# Nanobody variants against an actinomycete prolyl aminopeptidase

A phenylalanine on a helix of the target, prolyl aminopeptidase from Actinomycetes, lay where the CDR1 and CDR3 loops of the starting nanobody met. All structures and outcomes here were computed, and none was confirmed by experiment.

Target sequence: MSHVHANGISLHVQEVSPAGEQTGTVVLIHGMASDSMASWFLTLAHPLAQAGLRVLLYDLRGHGRSERPATGYGLDTFVADLDALLDHWDVTGPVQLFGNSFGGTVAFAYAAYHPDRVAGLVAIESAPPTATWFARLKKRLGQARNGGFSAAGRGPLFARKLRDTSALLNDTSLAAELPASRLPAPELISGISCPVLCLYGAESAVHELAPETEALLPQTETVIFPGARHTLLIDESDQVRSHVLRWLDRIPAR

Starting binder: EVQLVESGGGLVQPGGSLRLSCAASGFISNIVMMAWYRQAPGKGRELVAGISDDGDIVYADSVKGRFTISRDNAKNTLYLQMNSLRPEDTAVYYCAALRQTPSSSKLEFHWGQGTLVTVSS

A model of the two together, with the target as the first chain:
Amino acid sequence: MSHVHANGISLHVQEVSPAGEQTGTVVLIHGMASDSMASWFLTLAHPLAQAGLRVLLYDLRGHGRSERPATGYGLDTFVADLDALLDHWDVTGPVQLFGNSFGGTVAFAYAAYHPDRVAGLVAIESAPPTATWFARLKKRLGQARNGGFSAAGRGPLFARKLRDTSALLNDTSLAAELPASRLPAPELISGISCPVLCLYGAESAVHELAPETEALLPQTETVIFPGARHTLLIDESDQVRSHVLRWLDRIPAR
Amino acid sequence: EVQLVESGGGLVQPGGSLRLSCAASGFISNIVMMAWYRQAPGKGRELVAGISDDGDIVYADSVKGRFTISRDNAKNTLYLQMNSLRPEDTAVYYCAALRQTPSSSKLEFHWGQGTLVTVSS
């Protein structure tokens, strides 16, 4: 079906055409474990297409309908997947990268290595790939393997997501390999020159990483949502949409 | 190839309830999201509630706590239970499906004809 052989594996991809003339391109990158491109369908895919963007989506390796190889879950491999997909999509100009949780970290890593390819970056409940963030990521993956991953705020169909999460964590090297990734040097992260919007939930510990992110990337606009949890993209979708669309209207390139 | 037929709209007093239904038929195997949108007079079409094929649910802030979206996969029917209705809920309500085109990576929105909900004192 909508599968592309890229960077040595089969990746599931989707696209929403812009309303009217295309004014830009955005790649929407979902988070780790129980997430997939579906979280973006519910929230921003339609509004972004209505705003004139060609909307590109994919399932990360090991997730959704993408291939789940036994190995190959280093950060640089996720970055290489994105790079290969941009070639597949014939994207030659700079793009917007919007990432949820780990998807935001992939976006930051890509932008650190390819700053001329990124016109803007939105990170939701996420951080650049720093040692601090990866230490937390290691803990979160360990909790998920032990059944500590929360289903809070999800409906009764979430059991399938937990089974898929268990398969990823137990049938692949992800939980061991990802935390051991080689990370871009802080100087490369600081080399990101595009506008950056970071959205956090006040009830999630991820916002504690905002000072480090702002130190690395002084251009960053930070918004912290009172009462919001790690599932911010879904739970606060109206507010997330409003902040993102206003931010897009303010930045010089789309 | 996807057909969406809404029903259950009508006239109701403020504080009342309605239940909307949307029967889906045709090529429904590649639907990745179903949703209710609404369009009030003089306004654009806005999302009311959505449900993905893996069960994630989103509500507009204006309807949270009052409206409930659900899907009966056996009947291929999407529902919207609307409680504590207000005059500002008056709109044409559209069922929508986001469907993957079978031989490509393209997603397409498919729309029903709409059902009118009028909340009037």

Numbering ran sequentially along each chain, without an antibody scheme. Binder Val32, Met33, Leu98 and Leu107 gathered around that phenylalanine, target Phe41, while CDR2 reached target Leu42 and the basic pair Arg160 and Lys161. Each mutant was made from the parent, the best binder design up to that point.

## 1. I51H

I51H, in CDR2, was predicted to boost binding and was kept. Both isoleucine and histidine only grazed target Leu42, so the contacts did not explain the gain.

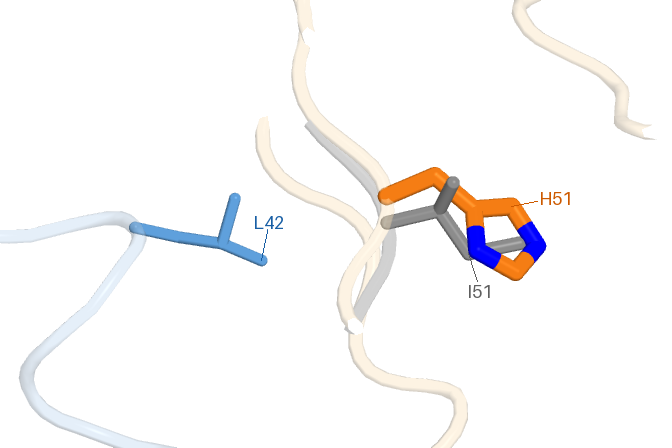
I51H beside target Leu42, with the old side chain gray, the new one orange and the target residue blue. These views use one predicted model apiece and draw its polar contacts as dashes; the text goes by what most predictions agree on, which may be fewer bonds.

## 2. D54E and F109Y

With D54E in CDR2 and F109Y in CDR3, computed binding went up, and both entered the parent. Binder Asp54 had hydrogen-bonded to target Ser36 and formed salt bridges with Arg160 and Lys161. Glutamate lost these, stayed against target Ala38 and made a backbone hydrogen bond with Lys161. Either ring at binder position 109 rested on target His46. Neither edit could be credited alone.

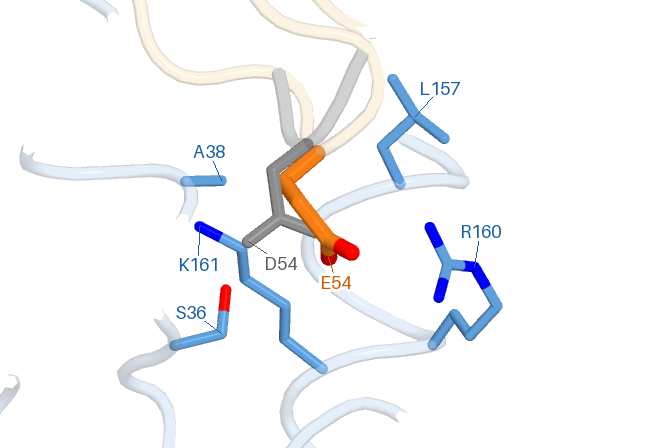
D54E with target Ser36, Ala38, Leu157, Arg160 and Lys161.

## 3. G50L and Y59F

The CDR2 pair G50L and Y59F was strongly disfavored by the calculation and dropped. Binder Gly50 had brushed target Leu42, and binder Tyr59 had brushed target Ser237. The mutant could not be placed reliably, so crowding by leucine was only a possible cause.

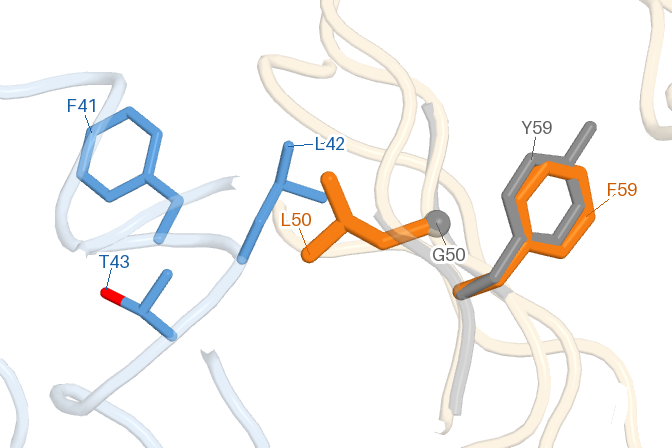
G50L and Y59F laid onto the parent's pose, with target Phe41, Leu42 and Thr43.

## 4. S105T

S105T, in CDR3, lowered predicted affinity and was set aside. Threonine kept serine's contact with target Val13 and its main-chain hydrogen bond to Glu15, and also reached target Ser2. Nothing in these contacts accounted for the decline.

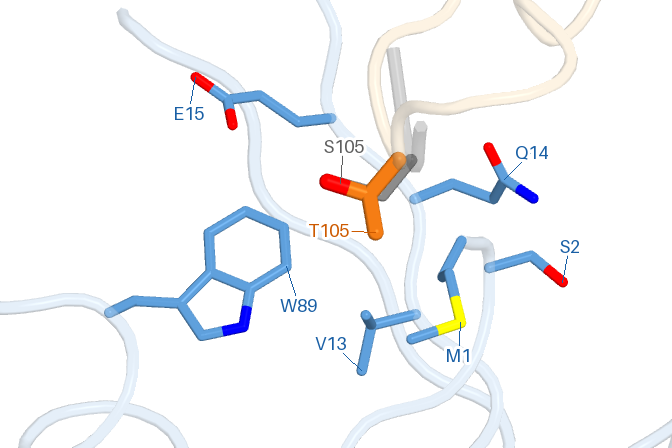
S105T with target Met1, Ser2, Val13, Gln14, Glu15 and Trp89.

## 5. S52V

S52V, in CDR2, was favored by the calculation and carried forward. Serine had touched target Leu42, whereas valine covered Ala38, Phe41 and Leu42, a nonpolar patch that probably suited it better. The pose shifted, drawing in the binder framework: Tyr37 and Leu47 engaged target Leu42, and binder Arg45 made a backbone hydrogen bond with target Arg241. Binder Val32 left target Phe41, and binder Asp61 escaped the like charges of target Glu236 and Asp238.

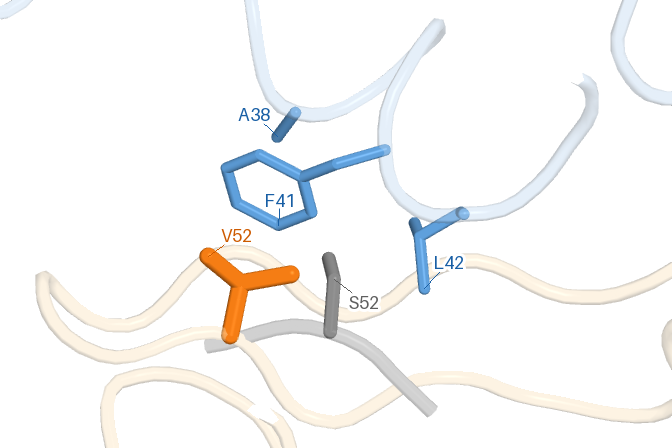
S52V with target Ala38, Phe41 and Leu42.

## 6. Y109W

Y109W was predicted to diminish binding sharply, and the parent stood. By now binder Tyr109 lay against target Val16 and His46 and hydrogen-bonded to the backbone of Phe41. Tryptophan, larger and without the hydroxyl, may have fitted poorly, but there was no trustworthy pose to inspect.

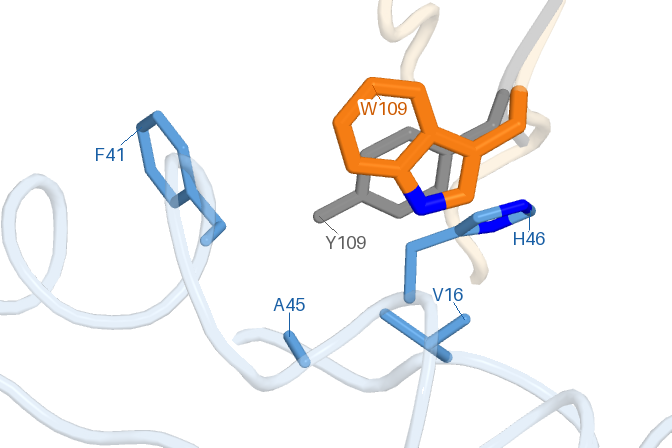
Y109W laid onto the parent's pose, with target Val16, Phe41, Ala45 and His46.

## 7. G50V

After G50V, computed binding went down steeply, so glycine stayed. Valine pressed against target Leu42, but binder Val52 and Val58 both lost that residue, and Val52 also left target Ala38. Taken with mutant 3, this suggested that bulk at position 50 displaced its neighbors' packing.

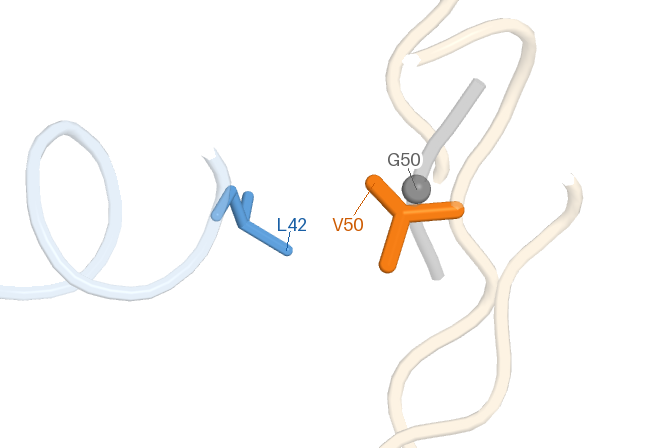
G50V beside target Leu42.

## 8. S103G

S103G, in CDR3, gave higher predicted affinity and joined the parent. Serine had made no lasting contact, while glycine formed a main-chain hydrogen bond with target Met1, perhaps because it let the loop bend more freely. Binder Glu54 also gained a salt bridge with target Arg160, and binder Ser105 reached target Ser2.

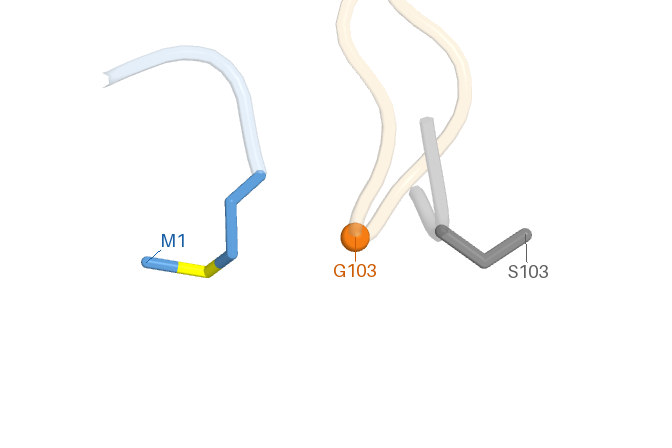
S103G beside target Met1.

## 9. E54R and L107Y

Together, E54R and the CDR3 edit L107Y were disfavored by the calculation and not kept. Arginine replaced the salt bridge to target Arg160 with a like-charge encounter, though it paired with target Asp164. Tyrosine kept leucine's contacts with target Gln14 and Phe41 but lost Val16. It hydrogen-bonded to target Gln14, while binder Gln100 stopped doing so. Either edit could have been responsible.

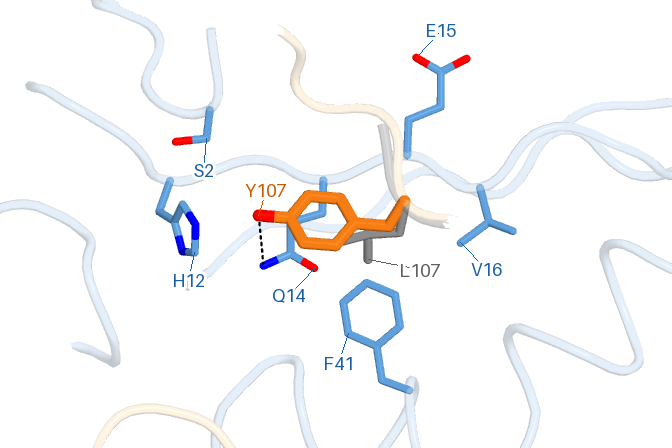
L107Y with target Ser2, His12, Gln14, Glu15, Val16 and Phe41.

## 10. L107F

For L107F alone, predicted affinity was far lower, and leucine remained. Phenylalanine held on to target Gln14 and the Glu15 backbone but lost both Val16 and Phe41. Leucine's branched shape apparently bridged these nonpolar residues better than a flat ring.

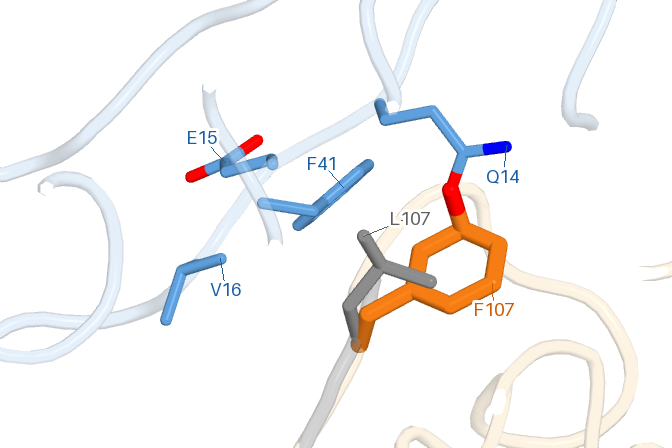
L107F with target Gln14, Glu15, Val16 and Phe41.

## 11. S105G

S105G was predicted to diminish binding and was discarded. Glycine merely skimmed target Gln14, giving up serine's packing on Ser2 and Val13 and its main-chain bond to Glu15. Binder Gly103 also let go of target Met1. Another glycine may have left the loop too loose.

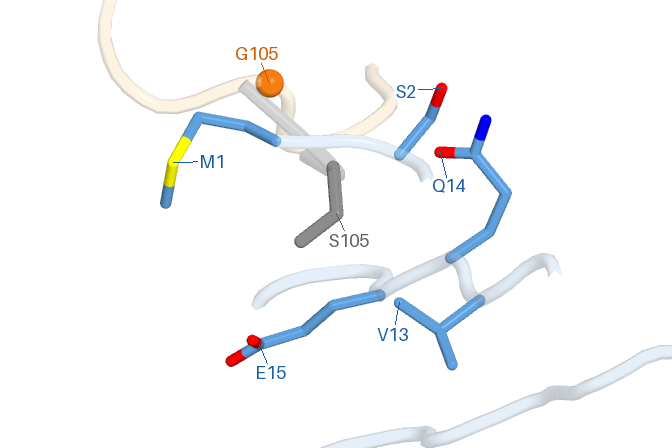
S105G with target Met1, Ser2, Val13, Gln14 and Glu15.

## 12. D56A and S105K

Combining D56A in CDR2 with S105K sent computed binding far down, leaving the parent unchanged. Alanine removed the salt bridge from binder Asp56 to target Lys161. The new lysine made only glancing contacts and lost the main-chain bond to target Glu15. Both losses plausibly mattered, but their shares were unknown.

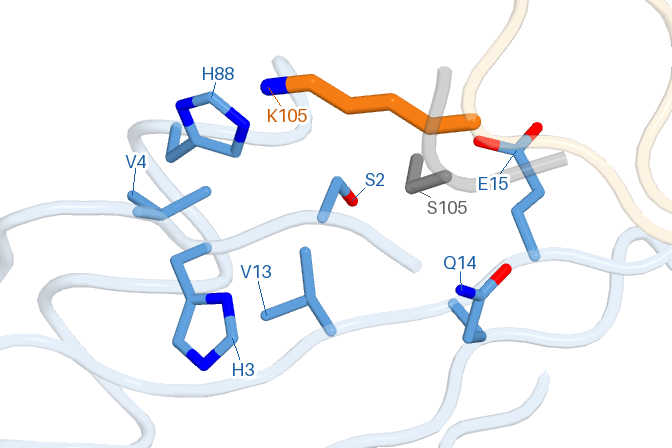
S105K with target Ser2, His3, Val4, Val13, Gln14, Glu15 and His88.

## 13. H51I and S104T

H51I with the CDR3 edit S104T was favored by the calculation, and this mutant became the parent. Neither residue at binder position 51 touched the target steadily, and threonine, like serine, only brushed target Met1 and Ser2. Binder Glu54 stopped packing against target Arg160. The contacts left the gain unexplained, and the return to isoleucine was not tested separately.

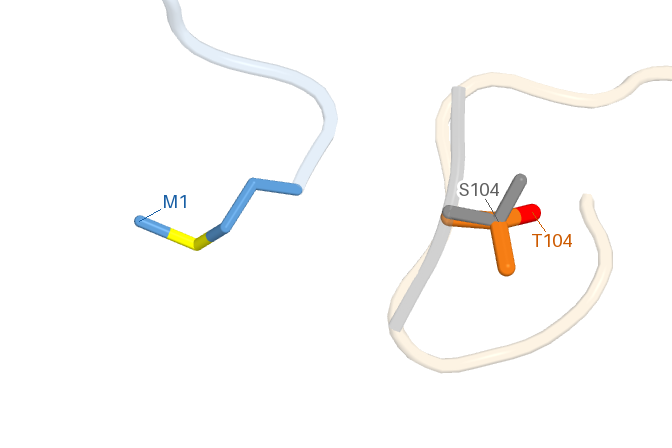
S104T beside target Met1.

## 14. Y109W

Y109W, made in this newer parent, gave lower predicted affinity and was rejected. Tryptophan stayed on target His46 but lacked tyrosine's contact with Val16 and its hydrogen bond to the Phe41 backbone, a likely cost. Binder Tyr37 and Leu47 also lost their interactions with target Leu42.

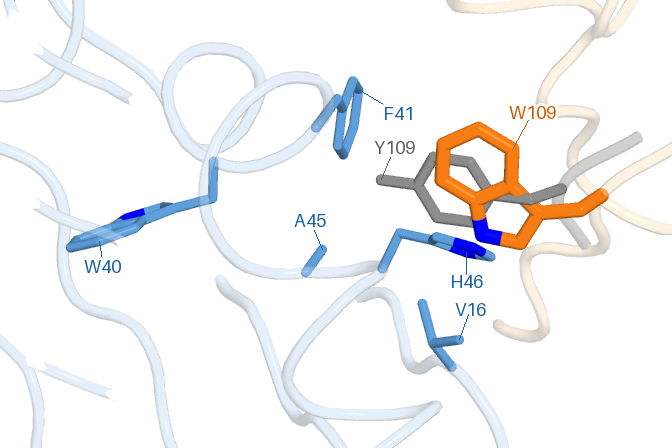
Y109W with target Val16, Trp40, Phe41, Ala45 and His46.

## 15. A35I and Y109L

A35I in CDR1 plus Y109L was heavily disfavored by the calculation, and neither was retained. No dependable pose emerged. Binder Ala35 had just reached target Leu42, so isoleucine may have crowded that spot, while leucine at 109 could not supply tyrosine's ring or hydroxyl.

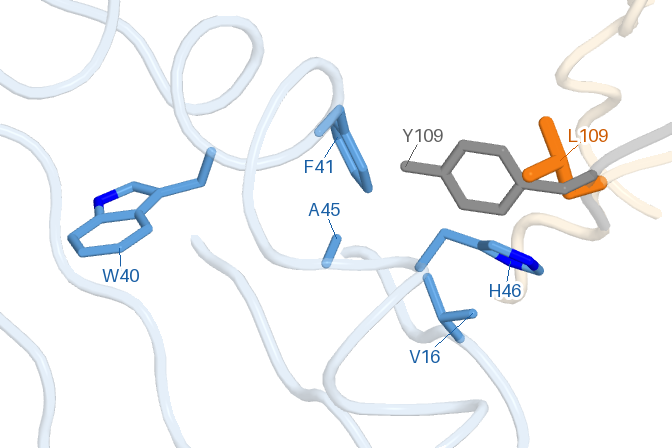
Y109L laid onto the parent's pose, with target Val16, Trp40, Phe41, Ala45 and His46.

## 16. S105F

S105F left computed binding about level, and the parent kept serine. Phenylalanine preserved serine's contacts and added target Met1, His3 and Val4. Binder Gln100 switched its hydrogen bond from target Gln14 to Met1, and binder Thr104 took over Gly103's bond to target Met1. The broader packing brought no net advantage.

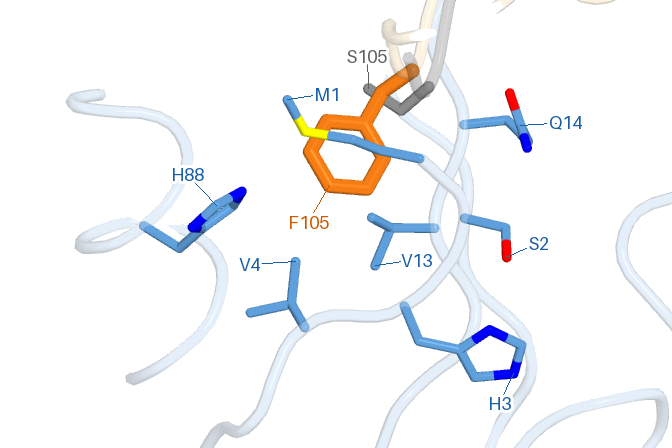
S105F with target Met1, Ser2, His3, Val4, Val13, Gln14 and His88.

## 17. T104M and L107F

T104M and L107F were predicted to diminish binding greatly and were not adopted. The pose shifted, and methionine lost even threonine's light contacts. Phenylalanine reached target Val16, Phe41 and His46 but gave up Gln14 and the main-chain bond to Glu15. Since L107F alone had fared very poorly, it was the likelier cause.

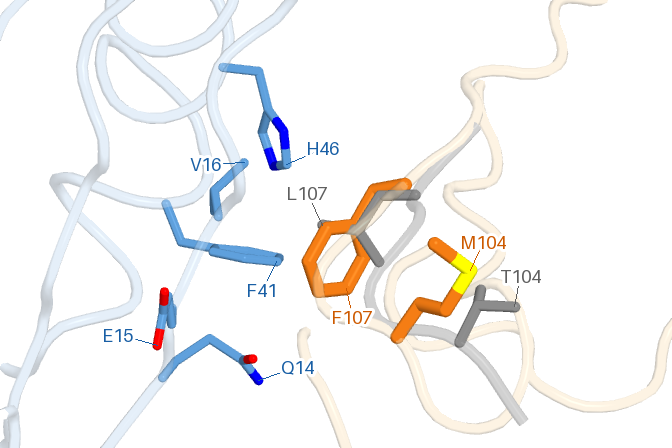
L107F and T104M, with the old binder laid onto the new pose, near target Gln14, Glu15, Val16, Phe41 and His46.

## What the predictions favored

The best design was mutant 13, with far higher predicted affinity than the start. It carried S52V, D54E, S103G, S104T and F109Y, with isoleucine back at position 51.

Final binder: EVQLVESGGGLVQPGGSLRLSCAASGFISNIVMMAWYRQAPGKGRELVAGIVDEGDIVYADSVKGRFTISRDNAKNTLYLQMNSLRPEDTAVYYCAALRQTPGTSKLEYHWGQGTLVTVSS

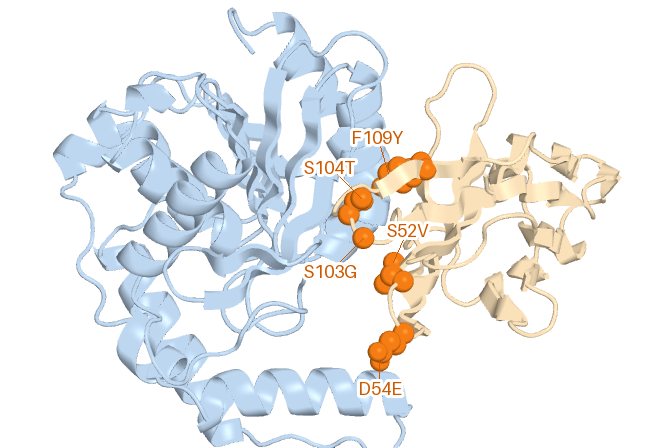
The final complex, with the target pale blue, the binder pale orange and side chains that differ from the start as orange spheres.

The predictions favored nonpolar cover for target Phe41 and Leu42, supplied by binder Val32, Met33, Leu47, Val52, Val58 and Leu98. Beside that patch, binder position 50 did best as glycine, and position 35 possibly also needed to stay small.

In CDR3, they favored main-chain bonds from binder Ser105 and Leu107 to target Glu15, and a glycine at 103 reaching target Met1. Leucine at 107 held the strand while touching both target Val16 and Phe41, and tyrosine at 109 combined ring packing with a hydrogen bond. Binder position 105 accepted serine or phenylalanine better than threonine or glycine. Charge pairs completed the modelled interface, notably binder Asp56 with target Arg160 and Lys161, and binder Lys106 with target Glu15.

The edits to avoid were bulk at binder position 50, aromatic rings at 107 and tryptophan at 109. Removing the acids at 54 or 56 also looked unfavorable, though that evidence came only from paired edits.